A glutamate on a surface loop stood out at this site, because the starting antibody Fv surrounded it with basic and polar side chains from heavy CDR3. It belonged to the target, an HD domain-containing protein from Dielma fastidiosa, of which the sequence here may be a single domain.

Target sequence: MNRYEEIKKIADRYYNGIENDENRALCFEHSQAVADCAKEIAEKENYNPELVQIAGYLHDCAQYLEHGHHHAFRSSVMARDMLVSSALFSTEEIHRIMNSIARHSDKDRVDGICDEILKNADLLAKKRCGDELSDAAMERIKNYL

Starting Fv: VH: EVQLQQSGPVLVKPGASVKISCKASGYTFTDGPMHWVRQSNGKSLEWIGRIRARDGVTSYKHNFKDKASLTVDKSSSTAYMELHSLTSEDSAVYYCARNLGKYWGQGTTLTVSS VL: QAVVTQESALTTSPGETVTLTCRSSTGEVTDDDDANWVQEKPDHLFTGLIAGTSSRVPGVPARFSGSLIGDKAALTITGAQTEDEAIYFCALDYIFEGVFGGGTKLTVL

Here is the predicted structure of the unmutated complex.
């Protein structure tokens, strides 16, 4: 059983409910791109990609599904509910994913390796999609370009 | 040096459509989106929308979704904004911006007069 | 819908430090909100100052700095000069839309 694919099925059910066609397309595009970049970065760093790949796919879910403030924290709570409902993860694994999602917006800090992989994956995905990054963001990801 | 050169001032009648151009130079056009903004006589700035130059994906402010259409021509490094069904309330100065805090075009004055 | 709020007017003197703020109605301004600062001088001349909350545009004087202070974005002018008299707009660049504040008229006397 591929736990990433199982979580993706659950998350996709919510993402398919986004009414605005453009927002729904951006949600799928960005979620997939960050998951792919997280796997790529994790493998380059000799880190097991599974949890960061899952974190990447879920990292902005509240921003697309709810709109509003504190989206990183709300996304971590929504991700927790998805992970719990799957019954595929330990409490420690769920907390690892939640913490990375909750911190992903704070690009000015250096946290644990899982957290940093997610931050860099988010930025790398944005750059590859044609979004502009700040100079500080470009510095963070220069070695993956 | 980054430059955004906009098309010249436009005078049109109500009901017309116009197309404003923004030619970019001094950077790789596909490295970031182009924003469009207007300033009316009330001095407020209104964000109209943005377009990712790489693939043409757009986002519009809700009240401009039926008013504006954004496109790009990657071969000429030019962004376009077409404005539809113009009224006197659309009279303003329109700007393109490579980044809302970085580089702005010189502005295009649009006057809609009967 | 998000509303971005700025001081309507501020007065300072040459050599003083002044801080302009930018607040979002949706809550705390964070690094992901990409706070931007642009200066408008007479004849509709717009000059970008700060992008990505704190990144000074090349050529902008070092007295201009951007930061997050509490739950707001801030533009600080350290050692204001008479030519800094202008209108300053904050813009937050959210994932689906940009939102401008109403602008702060800075008077330097």
């Amino acid at each position: 059983m591929n736990r990433y694919e199982e979580i993706k099925k659950i998350a996709d059910r919510y993402y398919n409910g986004i009414e605005n066609d453009e927002n729904r397309a951006l949600c799928f595009e960005h979620s997939q791109a960050v998951a792919d970049c997280a796997k790529e970065i994790a493998e380059k760093e000799n880190y097991n990609p599974e949890l960061v790949q899952i974190a990447g796919y879920l990292h902005d879910c509240a921003q697309y599904l709810e709109h509003g403030h504190h989206h990183a924290f709300r996304s971590s709570v929504m991700a927790r509910d998805m992970l719990v409902s799957s019954a595929l993860f330990s409490t420690e694994e769920i907390h690892r994913i939640m913490n990375s999602i909750a911190r992903h917006s704070d690009k000015d800090r250096v946290d644990g390796i899982c957290d940093e992989i997610l931050k860099n994956a988010d930025l790398l995905a944005k750059k590859r999609c044609g979004d502009e990054l700040s100079d500080a963001a470009m510095e963070r990801i220069k070695n993956y370009l | 040096e980054v430059q955004l050169q906009q098309s010249g001032p436009v005078l049109v009648k109500p009901g017309a459509s116009v197309k404003i151009s923004c030619k970019a130079s001094g950077y790789t056009f596909t490295d970031g989106p182009m924003h469009w903004v207007r300033q009316s006589n009330g001095k407020s700035l209104e964000w109209i929308g943005r377009i990712r130059a790489r693939d043409g994906v757009t986002s519009y402010k809700h009240n401009f979704k039926d008013k504006a259409s954004l496109t790009v021509d990657k071969s000429s490094s030019t962004a376009y904004m077409e404005l539809h069904s113009l009224t006197s309330e659309d009279s303003a100065v329109y700007y393109c911006a490579r980044n809302l805090g970085k580089y702005w075009g010189q502005g295009t004055t649009l006057t809609v007069s009967s | 819908q998000a509303v971005v709020t700025q001081e309507s007017a501020l007065t300072t003197s040459p050599g003083e430090t002044v801080t302009l703020t930018c607040r979002s109605s949706t809550g705390e301004v964070t690094d992901d909100d990409d706070a931007n600062w642009v200066q408008e001088k007479p004849d509709h001349l717009f000059t970008g100052l700060i992008a990505g909350t704190s990144s000074r545009v090349p050529g902008v004087p070092a007295r201009f700095s951007g930061s997050l202070i509490g739950d707001k974005a801030a533009l600080t002018i350290t050692g204001a000069q008479t030519e800094d008299e202008a209108i300053y707009f904050c813009a937050l660049d959210y994932i689906f839309e940009g939102v401008f504040g109403g602008g702060t008229k800075l008077t330097v006397l």

All structures were computed, and every effect on binding described here came from a calculation on the modelled interface, with no experiment behind it. Residues are numbered sequentially along each chain, not by an antibody scheme.

That glutamate, target Glu132, formed salt bridges with heavy Arg98 and Lys102 and a hydrogen bond with heavy Asn99. Heavy Arg52 paired with target Glu29, and heavy Asp31 with target Lys127. Light Ile95 and Phe96, in CDR3, lay against a patch around target Leu26 and Tyr64, while light CDR1 reached target His69 and Ser105. Each step was built on the reference, the best design up to that point, and compared with it.

The first step changed heavy Asp31 to Leu, light Asp31 to Gln and light Phe96 to Tyr, and was predicted to be very harmful. The Fv no longer settled into a reliable pose. Leucine could not keep the salt bridge to target Lys127, and tyrosine added a hydroxyl to a ring that had packed against target Asn23, Leu26, Tyr64 and His67. Either might have outweighed any relief from removing light Asp31's charge near target Asp106 and Asp108, but the effects could not be separated.

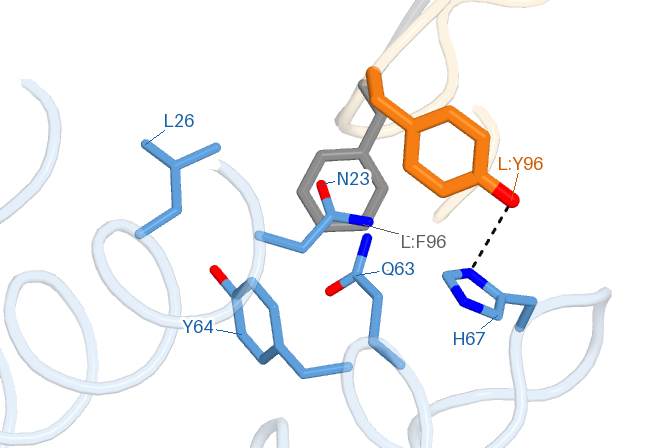
Light Phe96 to Tyr beside target Asn23, Leu26, Tyr64 and His67, with the old side chain gray, the new one orange and target residues blue. Each close-up shows one of several predicted models, with close polar atoms joined by dashes; the text follows the consensus of the predictions, so the two can differ.

With light Gly27 to Pro and light Ser55 to Ile, the modelled interaction got much weaker, and again no dependable pose emerged. Gly27, in CDR1, had only grazed target His69, and Ser55, in CDR2, had brushed target Ser134 and Asp135. Such faint contacts did not explain the loss. Proline restricts the backbone and removes its amide hydrogen, so it may have distorted the loop, though the bulkier isoleucine could also have been responsible.

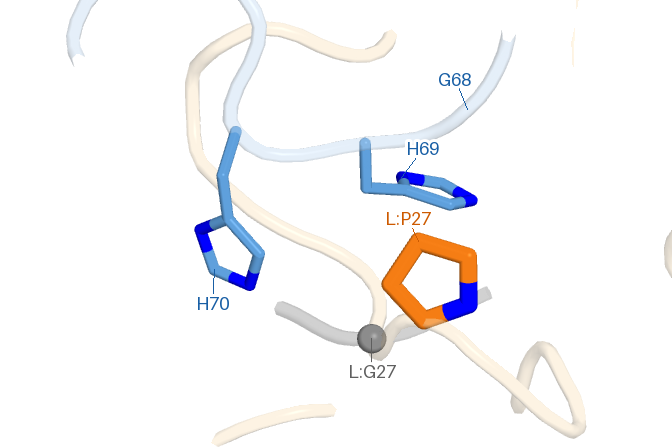
Light Gly27 to Pro near target Gly68, His69 and His70.

Light Asp32 to Asn, made alone, was predicted to be severely harmful and left the placement of the Fv uncertain. The aspartate had packed against target Ser105 and hydrogen-bonded to it. Asparagine is nearly the same size and can also form hydrogen bonds, so the missing negative charge was the likelier cause, particularly with target Lys107 and Lys126 in the vicinity.

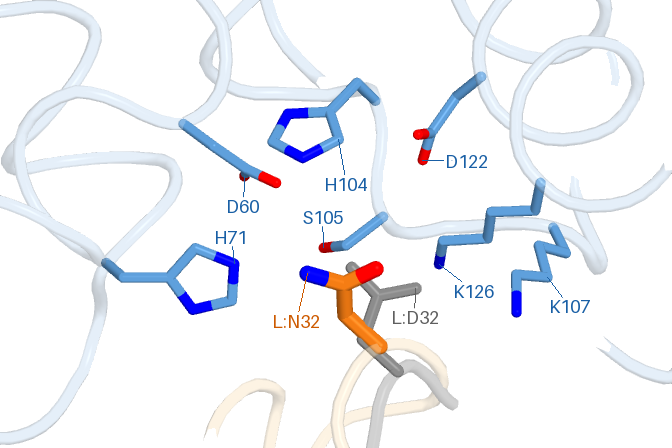
Light Asp32 to Asn among target Ser105, Lys107, Asp122 and Lys126.

The next step combined heavy Asp31 to Asn, heavy Thr58 to Phe and light Ile95 to Pro, and the modelled interaction weakened sharply. No trustworthy pose remained to inspect. The substitutions removed the charge facing target Lys127, placed a large ring where threonine had just reached target Glu22, and took away the isoleucine that had rested on target Gln63 and Tyr64. Both steps that replaced heavy Asp31 had fared badly, but neither tested it alone. The starting Fv was still the reference.

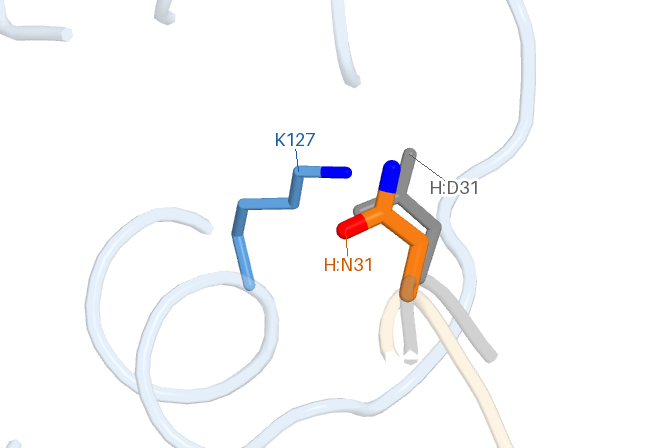
Heavy Asp31 to Asn near target Lys127, with the variant laid onto the earlier design's pose.

Heavy Gly32 to Tyr together with light Glu28 to Asp was predicted to be helpful. The glycine, in heavy CDR1, had hardly met target Gly130, Asp131 and Glu132, whereas the tyrosine packed against Glu132, plausibly filling space that glycine had left empty. At light position 28, the shorter acid brushed target His69 as well as His70, which the glutamate had also grazed. Neither substitution could be credited alone, and both entered the reference.

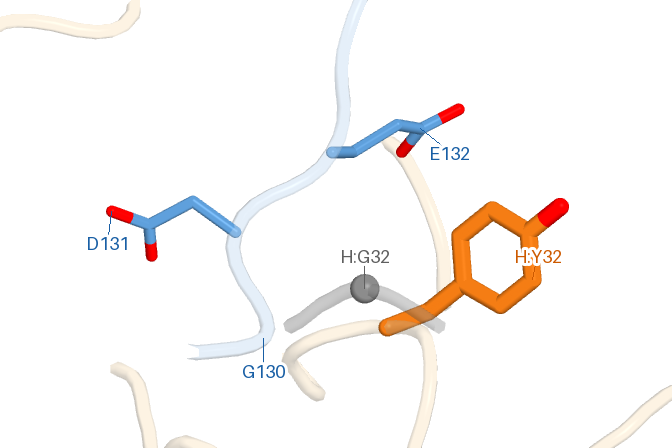
Heavy Gly32 to Tyr beside target Gly130, Asp131 and Glu132.

After heavy Pro33 to Lys, light Thr26 to Tyr and light Asp31 to Asn, the modelled interaction got stronger. Proline had simply rested on target Asp131, and lysine formed a salt bridge with it. Light Asp31 had held no stable contact in the reference, while the neutral asparagine hydrogen-bonded to target Asp108. Both changes suited an acidic surface. Tyr26 only skimmed the target loop from His67 to His70, where threonine had grazed His69.

The pose also shifted. Heavy Thr58 gained a hydrogen bond to target Glu22, and light Asp32 gained a salt bridge to target Lys126 while coming close to the like charge of target Asp122. Heavy Arg54 lost its bond to the backbone of target Lys127. The gain belonged to the set as a whole, and all three substitutions were carried forward.

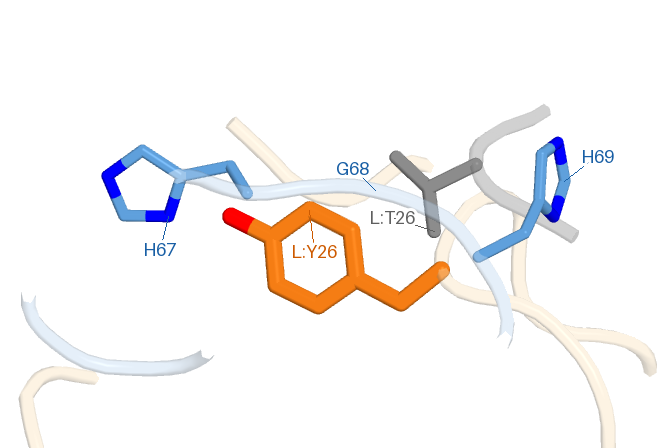
Light Thr26 to Tyr alongside target His67, Gly68 and His69.

Light Tyr94 to Gln was predicted to be harmless, with no real gain either. This CDR3 tyrosine had made only glancing contact with target Gln63, and the glutamine found no lasting partner, suggesting that the ring contributed little. Some contacts elsewhere came and went, including the loss of the bond between heavy Thr58 and target Glu22. The reference kept its tyrosine.

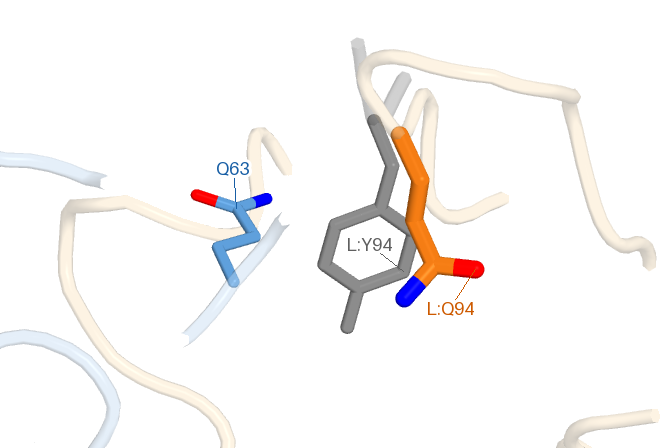
Light Tyr94 to Gln near target Gln63.

Changing heavy Thr58 to Ala made the modelled interaction weaker, and the substitution was dropped. This CDR2 threonine had hydrogen-bonded to target Glu22, which alanine, lacking a hydroxyl, could only brush. Heavy Arg54 gained a salt bridge to target Glu29, but heavy Tyr32 lost its packing on target Glu132 and light Gly27 its backbone bond to target His69. The same bonds and packing had vanished without cost in the previous step, so the contacts gave an incomplete explanation.

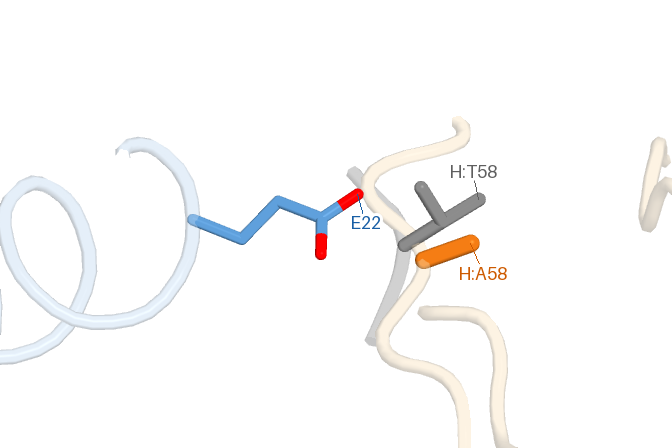
Heavy Thr58 to Ala beside target Glu22.

Returning light Tyr26 to Thr left the modelled interaction essentially unchanged. In place of the ring's loose contact with target His67 through His70, the threonine hydrogen-bonded through its backbone to His69, and heavy Tyr32 picked up a bond to target Lys127. Apparently the position did not need an aromatic side chain, although the reference retained Tyr26.

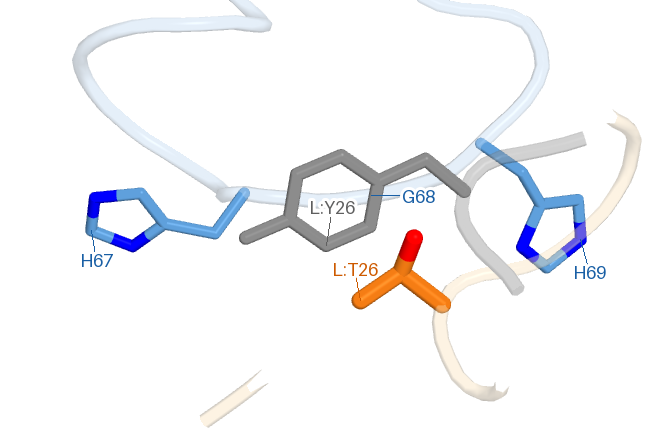
Light Tyr26 to Thr alongside target His67, Gly68 and His69.

Light Gly27 to Ala was predicted to be helpful and became part of the reference. The glycine's backbone had hydrogen-bonded to target His69, whereas alanine only lightly touched target His69 and His71, so the contacts did not account for the gain. One possibility was that alanine steadied CDR1 while keeping the amide hydrogen and some of the freedom that the earlier proline had removed.

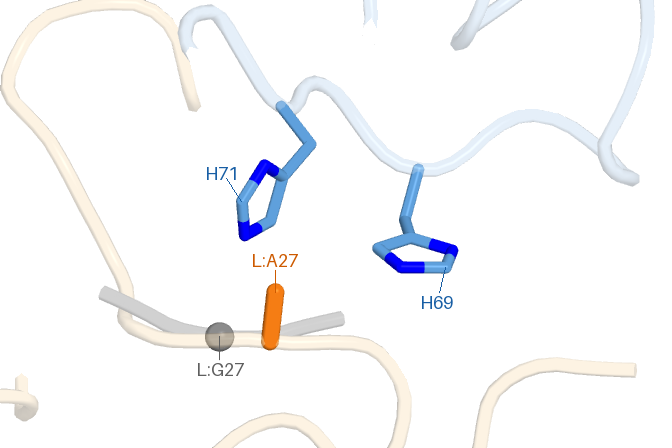
Light Gly27 to Ala near target His69 and His71.

The pairing of heavy Arg98 to Tyr with light Gly52 to Leu was predicted to be harmful and was not kept. The salt bridge to target Glu132 became a neutral hydrogen bond, and heavy Asn99 stopped packing on that glutamate. Leucine, in light CDR2, packed against target Glu132, Leu133 and Ser134, where glycine had scarcely reached Ser134. The added packing probably failed to repay the lost charge pair, though the leucine itself may have crowded the loop.

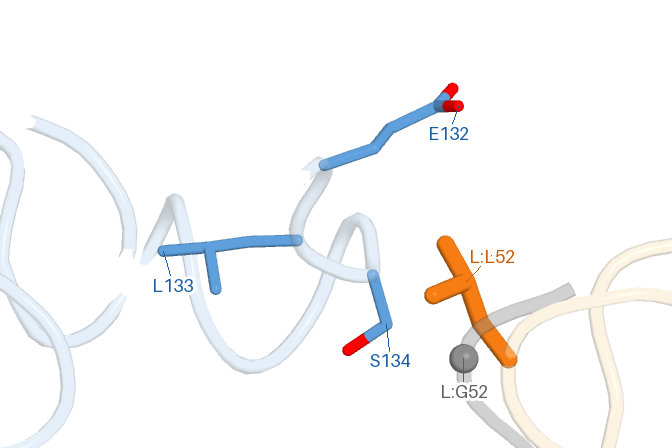
Light Gly52 to Leu against target Glu132, Leu133 and Ser134.

When a step changed light Asn31 to His and light Phe96 to Ala, the modelled interaction got far weaker. Histidine kept the hydrogen bond to target Asp108 and added packing on Asp106 and Asp108. Alanine, however, barely reached target Asn23, whereas phenylalanine had covered Asn23, Leu26 and Tyr64. Neighboring light Ile95 also lost its packing on target His30, and the heavy Tyr32 and Thr58 contacts fell away. Emptying the hydrophobic patch was the more likely cause, although it was not tested separately.

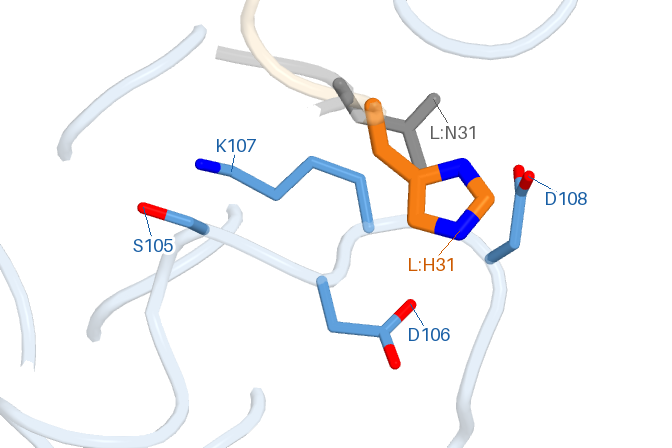
Light Asn31 to His beside target Ser105, Asp106, Lys107 and Asp108.

Heavy Lys33 to Pro, heavy Arg54 to Ile and light Tyr26 to Thr were together predicted to be very harmful, and no convincing pose was found. Lys33 had packed on target Gly130 and paired with Asp131, while Arg54 had paired with target Glu29 and bonded to the backbone of Arg128. Tyr26 had rested on target His67, but its replacement by threonine had earlier been harmless. Suspicion therefore fell on the removal of two positive charges from an acidic face.

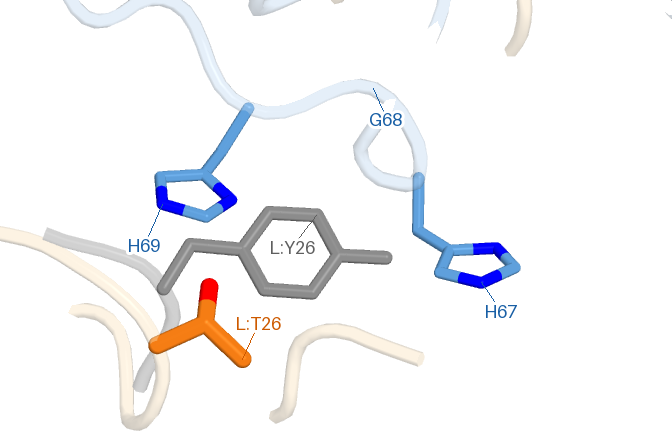
Light Tyr26 to Thr near target His67, Gly68 and His69, with the variant laid onto the earlier design's pose.

With light Tyr26 to Thr and light Ile95 to Leu, the modelled interaction grew stronger, and both substitutions were kept. Threonine preserved the packing on target His67 and added a backbone-to-backbone hydrogen bond with Gly68. Leucine retained isoleucine's contacts with target His30 and Tyr64 and also reached Leu26, perhaps because it branches farther from the backbone. Heavy Tyr32 traded its packing on target Glu132 for a bond to Lys127, heavy Lys33 bonded to the backbone of target Gly130, heavy Arg52 packed on target Cys129, and heavy Thr58 lost its bond to target Glu22. The earlier neutral result for Thr26 pointed toward leucine as the source of the gain, though that test had used a different reference.

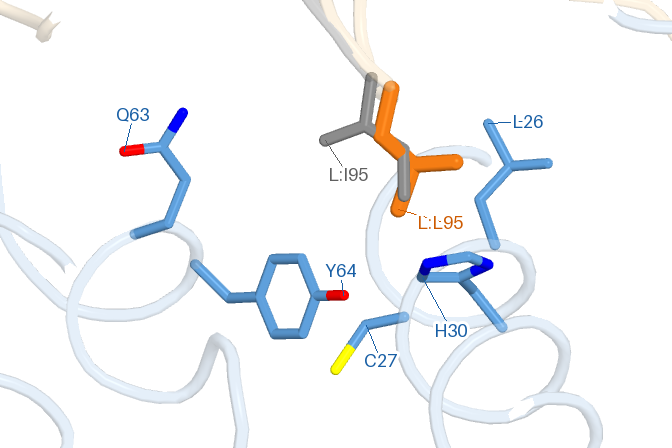
Light Ile95 to Leu among target Leu26, Cys27, His30, Gln63 and Tyr64.

This design was the best overall, with a confidently modelled interface and predicted binding far stronger than at the start. It carried heavy Tyr32 and Lys33 and light Ala27, Asp28, Asn31 and Leu95, with light position 26 back at its original threonine.

Final Fv: VH: EVQLQQSGPVLVKPGASVKISCKASGYTFTDYKMHWVRQSNGKSLEWIGRIRARDGVTSYKHNFKDKASLTVDKSSSTAYMELHSLTSEDSAVYYCARNLGKYWGQGTTLTVSS VL: QAVVTQESALTTSPGETVTLTCRSSTADVTNDDDANWVQEKPDHLFTGLIAGTSSRVPGVPARFSGSLIGDKAALTITGAQTEDEAIYFCALDYLFEGVFGGGTKLTVL

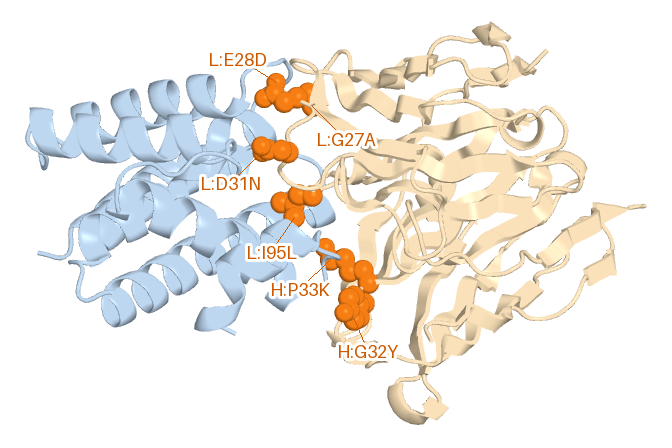
The whole final complex, with the target pale blue, the binder pale orange and side chains that differ from the start shown as orange spheres.

On the heavy chain, the predictions favored positive charge facing the target's acids: Arg98 and Lys102 at Glu132, Lys33 at Asp131 and Arg52 at Glu29, with Arg54 bonding to the target backbone at Arg128. On the light chain, they favored hydrophobic Leu95 and aromatic Phe96 against target Leu26 and Tyr64. Light CDR1 did best with compact residues at positions 26 to 28 along the target's histidine-rich loop, a neutral hydrogen-bond donor at 31 for target Asp108, and an acid at 32 for target Lys107 and Lys126.

The clearest things to avoid, having been tested alone, were neutralizing light Asp32 and, less severely, trimming heavy Thr58 to alanine. Combined substitutions also cast doubt on replacing light Phe96 or heavy Asp31, removing the heavy chain's basic residues, and putting proline at light position 27 or 95.